What makes a nanobody a better fit for the CENP-V/GFA domain-containing protein from Vibrio?

The target is the CENP-V/GFA domain-containing protein from Vibrio, and its sequence, which may be one domain of the whole, is: MANTGKCLCGNVSLTVESVTGEVLACHCQSCRRWASGAFMPFNAGESIALDGVDSIKIHQSSDHGERAFCSNCGSSLYFFYKPDSTYMVSTGLFEDTSSFSLTKQIFTEEKPSFYELS
The starting nanobody is: DVQLVESGGGLVNPGGSLRLSCAASGRTISTDNVGWFRQAPGKEREFVVAINGGGRTLDAVSLEGRFTISRDNAKNTVYLQINSLRPEDTAVYYCASVTLSKRTIIIGRAKYEYWGQGTLVTVSS

In silico complex, binder last:
């Protein structure tokens, strides 16, 4: 389904109400340590639905952010931004990416010089 | 007429424990996804913990495991056990429910269909 993504091993499914198509790239150090590159989520709003809960781990990576991942395969699932109560969901979970567009880059002052996004 | 009624709130000392109840009437919630939320003064309502129809739970990791949800289907009731209470736990606590497949859990404050009126927990400073 266009609104449902899966981790690499398939143990976790994540469903969003709608896929906005607007993708953000975050270049901060924490995102680069987690994703080995920019973390590129979309904003899924204030709730998500999850299947495969036994394979979900959540790490509080800062006072304002939590990072969820699959405990079996390591796939990033989402970053939860506490101040806005917003689930930023990994675009990599979705097979159909035809509606995705990179519309914003943040923490570009932390971006290493070896790569560029246009 | 569907109602969720929270109870068990009150004034407690730091380090204490409290058990909140969420009793449902007008429908059976035994297979529902049920969540607990809280709202401190001047803050947004935030997710605490949820349980799905299959009995799996997911809690806010910032609460360090101090909040445990459980279900008693014979009483059509869900509980929130709060341990090691701190002044920052002072809030109105709400339960909420939504019908989903028993394997699915909803986290976050949107998508819940039925909400209780809340019960106040005050932790003395």
């Amino acid at each position: 389904m266009a609104n449902t993504g899966k981790c690499l091993c398939g143990n976790v499914s994540l469903t969003v109400e709608s896929v906005t198509g607007e993708v953000l790239a975050c270049h901060c150090q924490s995102c680069r340590r987690w994703a080995s590159g920019a973390f590129m989520p979309f904003n899924a709003g204030e709730s998500i639905a999850l299947d495969g809960v036994d394979s979900i781990k959540i790490h509080q990576s800062s006072d304002h952010g939590e990072r969820a991942f699959c405990s079996n395969c390591g796939s990033s699932l989402y970053f939860f931004y506490k101040p806005d109560s917003t689930y930023m969901v990994s675009t990599g979970l979705f097979e159909d990416t035809s509606s995705f567009s990179l519309t914003k880059q943040i923490f570009t002052e932390e971006k290493p010089s070896f790569y560029e996004l246009s | 007429d569907v109602q969720l009624v929270e109870s068990g709130g009150g004034l407690v000392n730091p380090g204490g424990s409290l058990r909140l109840s969420c009793a449902a009437s007008g429908r059976t919630i035994s297979t529902d996804n049920v969540g607990w939320f809280r709202q401190a003064p001047g803050k947004e309502r935030e997710f605490v913990v949820a349980i799905n129809g299959g009995g799996r739970t997911l809690d806010a990791v910032s609460l360090e495991g101090r909040f445990t949800i459980s279900r008693d289907n014979a009483k059509n009731t869900v509980y929130l056990q709060i341990n090691s209470l701190r002044p920052e736990d002072t809030a109105v606590y709400y339960c909420a429910s939504v019908t989903l497949s028993k394997r699915t859990i909803i986290i976050g404050r949107a998508k819940y269909e039925y909400w209780g009126q809340g019960t106040l927990v005050t932790v003395s400073s």
Everything below, structures and outcomes alike, is computed by a model that scores the interface; nothing has been measured in a lab.

What happens if the first candidate carries R56E, T104V, I105V and G108S together? Counting residues straight along the chain, R56 sits in the binder's CDR2 and the other three in CDR3. R56 packs on the target's D54 and forms a salt bridge with it. T104 packs on the target's A49 and hydrogen-bonds to D51. I105 pairs backbone to backbone with L50 and packs on L50 and V53, while G108's backbone hydrogen-bonds to S47 and Y87.

Prediction: the candidate comes out far behind the starting design, which stays the best design so far. The model can't place the changed residues with confidence, so there are no new contacts to read. One likely contributor is E56, which would put a negative charge where the target already has D54, but four changes came together and none can be singled out.

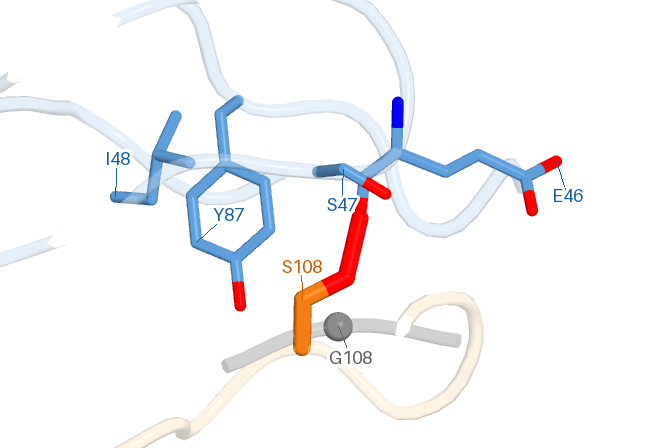
Close-up of G108S, with the old side chain in gray, the new one in orange and the target's E46, S47, I48 and Y87 in blue. Here and below, any dashes link polar atoms that lie close in one sampled model; some don't hold up in repeat predictions, and the text doesn't count them.

Can the binder's I107 become a longer, more flexible side chain, I107M? In the middle of CDR3, I107 packs on the target's I48, L50, Y78 and Y87, and its backbone hydrogen-bonds to S47 and I48.

Prediction: it comes out level with the best design so far, which is kept. M107 holds both backbone bonds and still packs on I48, L50 and Y87, but it loses Y78, and the binder's R109 loses its backbone pairing with the target's E46. Methionine is also greasy, which probably explains why the swap is tolerated.

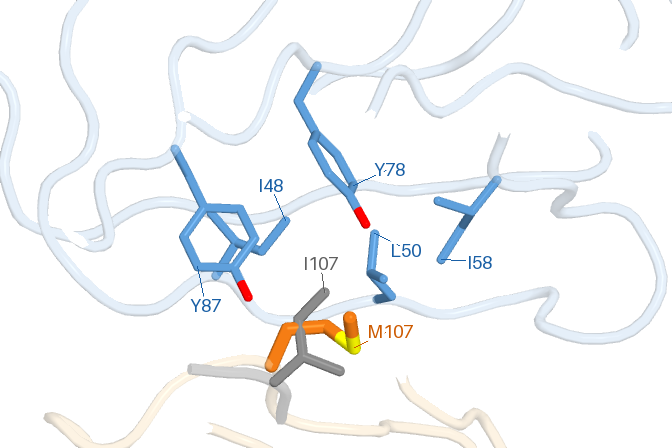
Close-up of I107M, with the target's I48, L50, I58, Y78 and Y87.

What if L58R in CDR2 is paired with I105V in CDR3? L58 packs on the target's I58. I105 pairs with L50 along the backbone and packs on L50 and V53.

Prediction: this pair falls far behind, and the best design so far is unchanged. Neither new residue gets a trustworthy placement. A charged arginine is probably a poor replacement for a greasy leucine facing an isoleucine, though the result belongs to both changes.

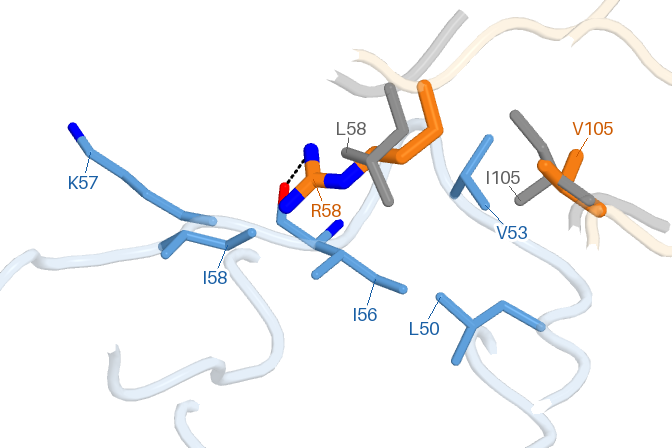
Close-up of I105V and L58R, with the target's L50, V53, I56, K57 and I58.

Does I105V fare differently beside a gentler partner, R103K? The binder's R103, also in CDR3, only grazes the target's L50 and D51, and the change keeps its positive charge.

Prediction: the candidate comes out behind, though not by the wide margin of the previous one. K103 grazes the same two residues. V105 keeps its backbone pairing with L50 but now packs only on V53, and the binder's S62 picks up a backbone hydrogen bond to the target's E66. Valine is smaller than isoleucine, so lost packing may be part of the cost. The best design so far stays.

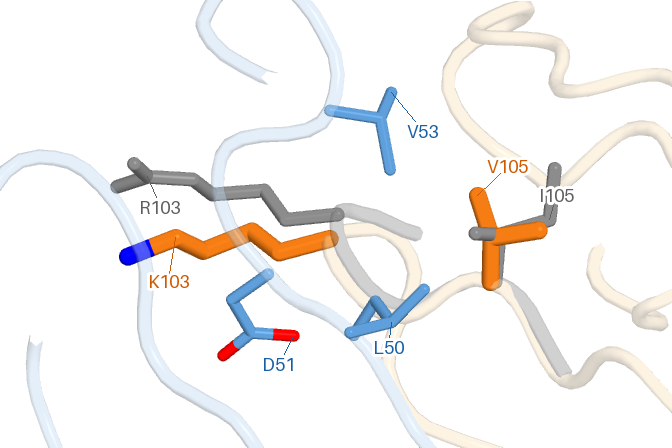
Close-up of I105V and R103K, with the target's L50, D51 and V53.

Next come I106F and R109T, both in CDR3. Is there room for an aromatic ring at 106, and can 109 do without its charge? I106 packs on the target's A49. R109 forms a salt bridge with E46, and its backbone hydrogen-bonds to E46 and S47.

Prediction: far behind, with no dependable position for either new side chain. Threonine has no charge to offer E46, which plausibly hurts, but the bulkier ring at 106 could matter too. The best design so far carries on.

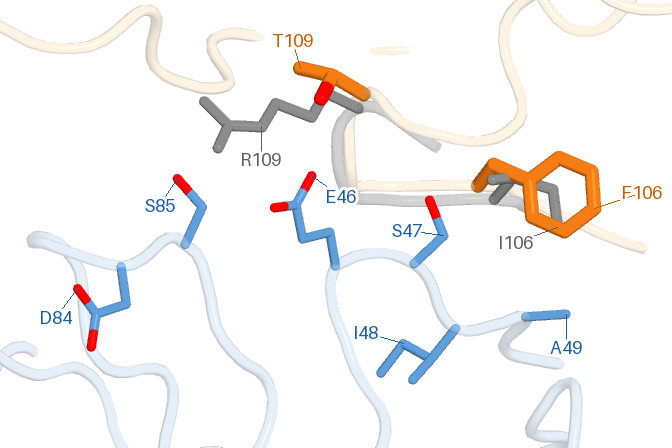
Close-up of R109T and I106F, with the target's E46, S47, I48, A49, D84 and S85.

What if 106 gets smaller instead, with I106V as the only change? The old residue is the same I106, resting on the target's A49.

Prediction: this candidate comes out ahead and becomes the best design so far, so V106 is carried forward. Curiously, V106 makes only light contact with the target's S47, I48 and A49, less than the isoleucine did. The contacts don't explain the gain.

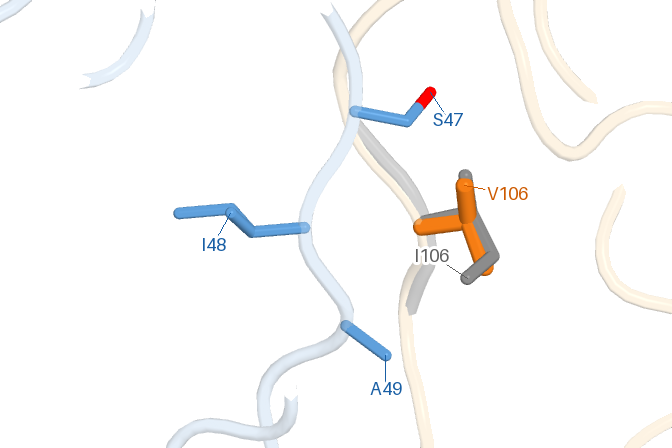
Close-up of I106V, with the target's S47, I48 and A49.

Can the binder take D59P in CDR2 along with G108Y in CDR3? D59 has no steady contact with the target. G108, which has no side chain beyond a hydrogen, offers backbone hydrogen bonds to S47 and Y87.

Prediction: far behind, and the best design so far holds. The model is unsure where both new residues go. A large tyrosine in place of glycine may crowd this spot, but proline can also disturb a loop, and the two effects can't be separated here.

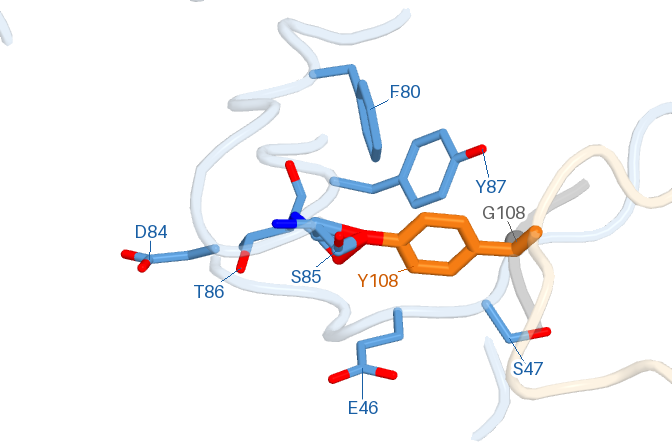
Close-up of G108Y, with the target's E46, S47, F80, D84, S85, T86 and Y87.

How about four changes at once: R56N, I107V, G108P and A110L? R56 has its salt bridge with the target's D54, I107 its greasy packing and backbone bonds, and G108 its backbone bonds to S47 and Y87. A110 packs on E46 and hydrogen-bonds to S47 through its backbone.

Prediction: the candidate lands far behind, without a reliable pose for any of the four. Asparagine cannot replace arginine's charge opposite D54, a plausible part of the loss, but the blame is shared. The best design so far doesn't change.

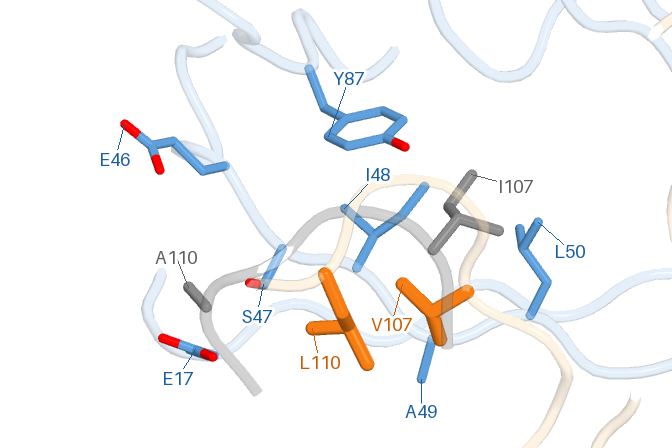
Close-up of I107V and A110L, with the target's E17, E46, S47, I48, A49, L50 and Y87.

Would R103Y, V106Y, R109K and A110K work together in CDR3? R103 and V106 both touch the target lightly, the first at L50, D51 and G52, the second at S47, I48 and A49. R109 binds E46 by charge and backbone and S47 by backbone; A110 packs on E46 and bonds to S47.

Prediction: far behind, even though the contacts can be read this time. K109 keeps the salt bridge with E46, K110 gains one with E17, and Y106 packs on S47. In exchange, 109 and 110 lose their backbone bonds, I107 and G108 lose theirs to S47, and I107 no longer packs on Y78. The likely lesson is that added charge pairs don't repay a disrupted backbone. The best design so far remains.

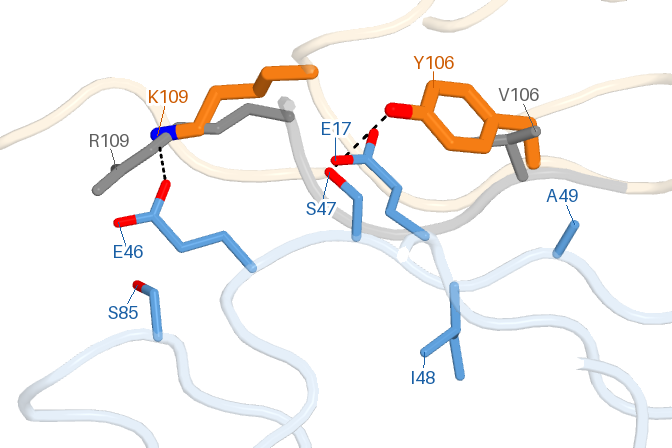
Close-up of V106Y and R109K, with the target's E17, E46, S47, I48, A49 and S85.

What do R56L, L58V, T104E and I107L do as a set? R56 pairs with the target's D54, L58 packs on I58, T104 packs on A49 and hydrogen-bonds to D51, and I107 fills its greasy site.

Prediction: the set comes out far behind. L107 keeps every contact the isoleucine had, so the contacts give no reason to fault it. L56 still packs on D54 but has no salt bridge, V58 shifts to V53, and E104 only skims T15, A49, L50 and D51. The binder's R103 now packs on D51. Losing a positive charge at 56 and adding a negative one near D51 probably both hurt. The best design so far is retained.

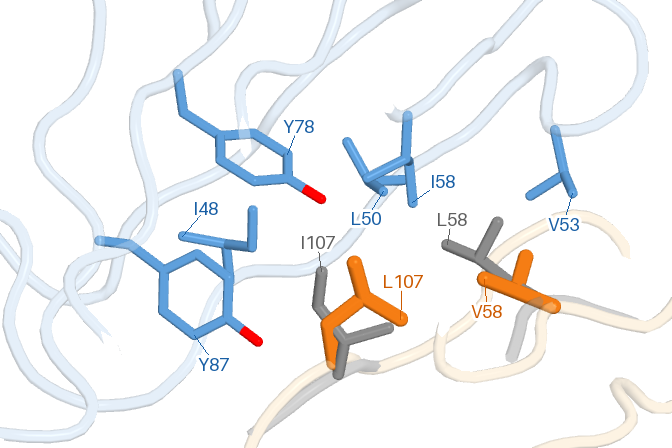
Close-up of I107L and L58V, with the target's I48, L50, V53, I58, Y78 and Y87.

Can the binder afford G54L in CDR2 with K111L late in CDR3? G54 has no steady contact with the target. K111 forms a salt bridge with E17, packs on S47 and hydrogen-bonds to S47 through its backbone.

Prediction: the pair comes out ahead, and both changes join the best design so far. L54 still has no steady contact. L111 gives up the salt bridge but packs on E17, S47 and I48 and keeps the backbone bond, while R103 now packs on D51. Greasy contact with I48 may outweigh the lost charge pair, though G54L could share the credit.

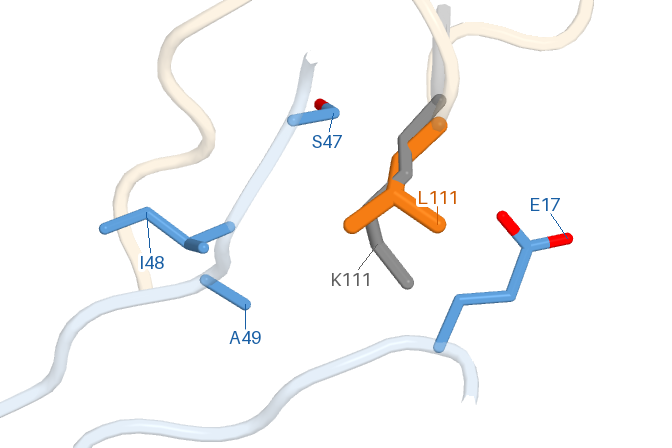
Close-up of K111L, with the target's E17, S47, I48 and A49.

Do G108R and R109H suit neighboring places in CDR3? In the current best design, G108's backbone bonds to the target's S47, and R109 holds E46 by salt bridge and backbone.

Prediction: far behind, with neither residue confidently placed. Histidine is a weaker source of positive charge than arginine, and R108 is far bulkier than glycine; either could contribute. The best design so far stands.

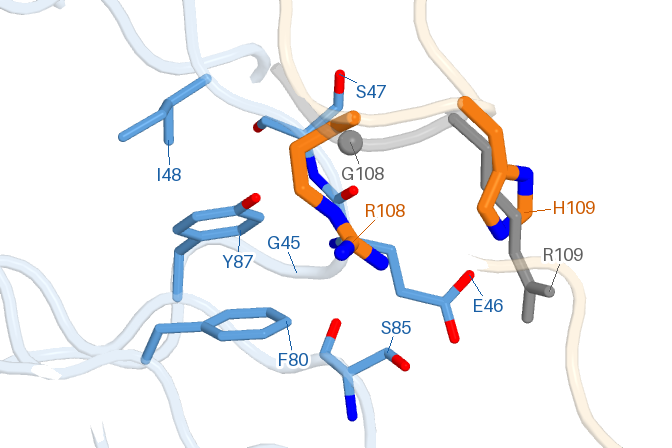
Close-up of G108R and R109H, laid onto the earlier design's pose, with the target's G45, E46, S47, I48, F80, S85 and Y87.

Is L58I, T104Y, G108Q and R109N a better mix? L58 packs on the target's V53 and I58, T104 packs on A49 and hydrogen-bonds to D51, G108 bonds to S47, and R109 pairs with E46.

Prediction: this one also ends up far behind, and its new contacts can't be trusted. L58I is the mildest swap, greasy for greasy. Asparagine removes the charge facing E46, a likelier source of trouble, but nothing here isolates it. The best design so far is the same as before.

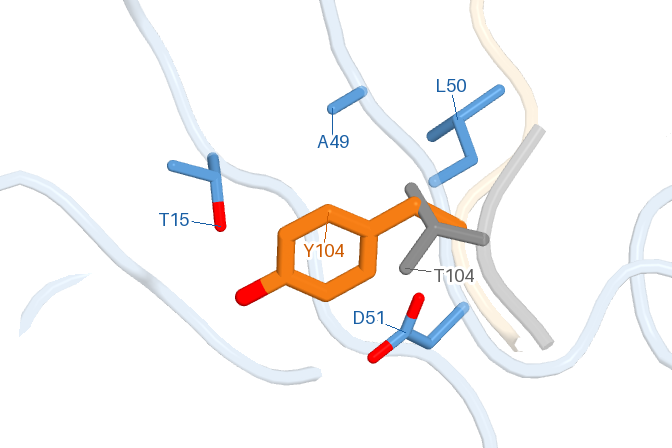
Close-up of T104Y, laid onto the earlier design's pose, with the target's T15, A49, L50 and D51.

What about R56K, T104R, G108Y and L111Q? R56 now packs on the target's V53 and keeps its salt bridge with D54. T104 and G108 hold their contacts with A49, D51 and S47, and L111 packs on E17, S47 and I48.

Prediction: far behind, with all four new residues left uncertain. K56 keeps the positive charge, so charge at 56 alone isn't enough to save the candidate. Polar glutamine probably suits the spot beside I48 less well than leucine, but that is one change among four. The best design so far is untouched.

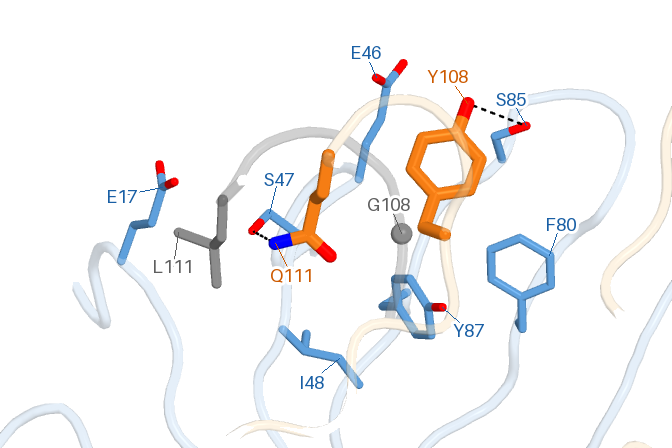
Close-up of G108Y and L111Q, with the target's E17, E46, S47, I48, F80, S85 and Y87.

Could a large aromatic ring fill the greasy site better, with I107W alone? I107 still packs on the target's I48, L50, Y78 and Y87, with backbone bonds to S47 and I48.

Prediction: far behind, and this time a single change is responsible. The model finds no convincing position for W107. Tryptophan is much bulkier than isoleucine, so it is probably too big for this site. The best design so far keeps its isoleucine.

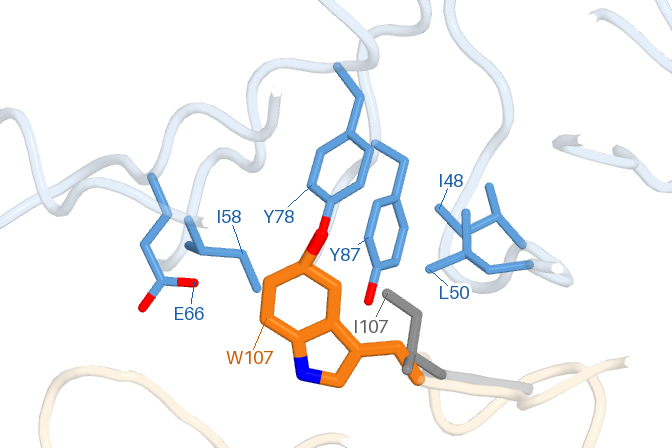
Close-up of I107W, with the target's I48, L50, I58, E66, Y78 and Y87.

Finally for CDR3, what do L100V, R103S and I105L do, joined by T28S in CDR1? T28 and L100 have no steady contact with the target. R103 packs on D51 and forms a salt bridge with it, and I105 pairs with L50's backbone and packs on V53.

Prediction: the candidate comes out ahead and becomes the best design so far, with all four changes kept. S103 swaps the salt bridge for a hydrogen bond to D51, L105 keeps the same contacts as isoleucine, and R109 regains a backbone bond to S47. S28 and V100 still have no steady contact. The regained bond may help, but the gain can't be pinned on any one change.

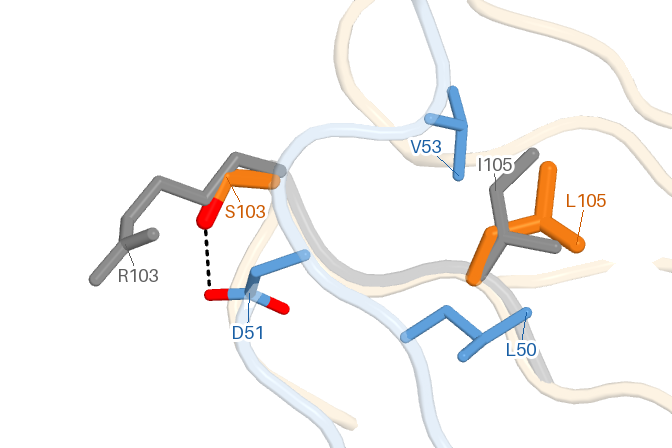
Close-up of I105L and R103S, with the target's L50, D51 and V53.

That candidate is the overall best, predicted far ahead of the starting design. It carries T28S, G54L, L100V, R103S, I105L, I106V and K111L: DVQLVESGGGLVNPGGSLRLSCAASGRSISTDNVGWFRQAPGKEREFVVAINGLGRTLDAVSLEGRFTISRDNAKNTVYLQINSLRPEDTAVYYCASVTVSKSTLVIGRALYEYWGQGTLVTVSS

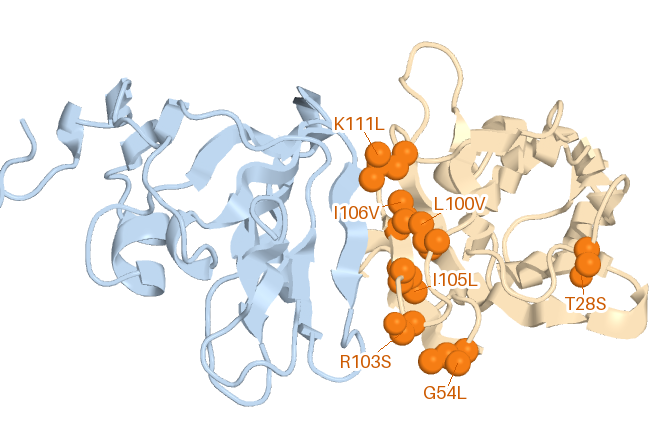
The whole final complex, with the target in pale blue, the binder in pale orange and the side chains that differ from the start as orange spheres.

So what does this target want from a binder? The predictions favor a CDR3 whose backbone, from 105 to 111, runs along the target's E46 to L50, with side chains that leave that pairing intact. At 107 they favor a mid-sized greasy residue: isoleucine stays, methionine is level, and tryptophan is clearly too much. At 106, valine is the one change shown to help by itself, while the aromatic versions came only in losing groups. At 105, leucine arrives in a winning group, and valine appears only in candidates that fall behind. At 111, leucine looks better than lysine or glutamine, with the same caution about grouped changes.

Charge and polarity matter at the edges. Arginine at 56 and 109 faces the target's D54 and E46, and no replacement at either place appears in a winning candidate, not even lysine. Threonine at 104 and serine at 103 both reach D51 by hydrogen bonds, and every substitute for T104 sits in a losing group. G108 and A110 look best left small, and L58 best left greasy, though none of these was tested alone. The things to avoid, then, are negative charge near D51 and D54, bulk at 107 and probably 108, and new charge pairs bought at the expense of the backbone bonds.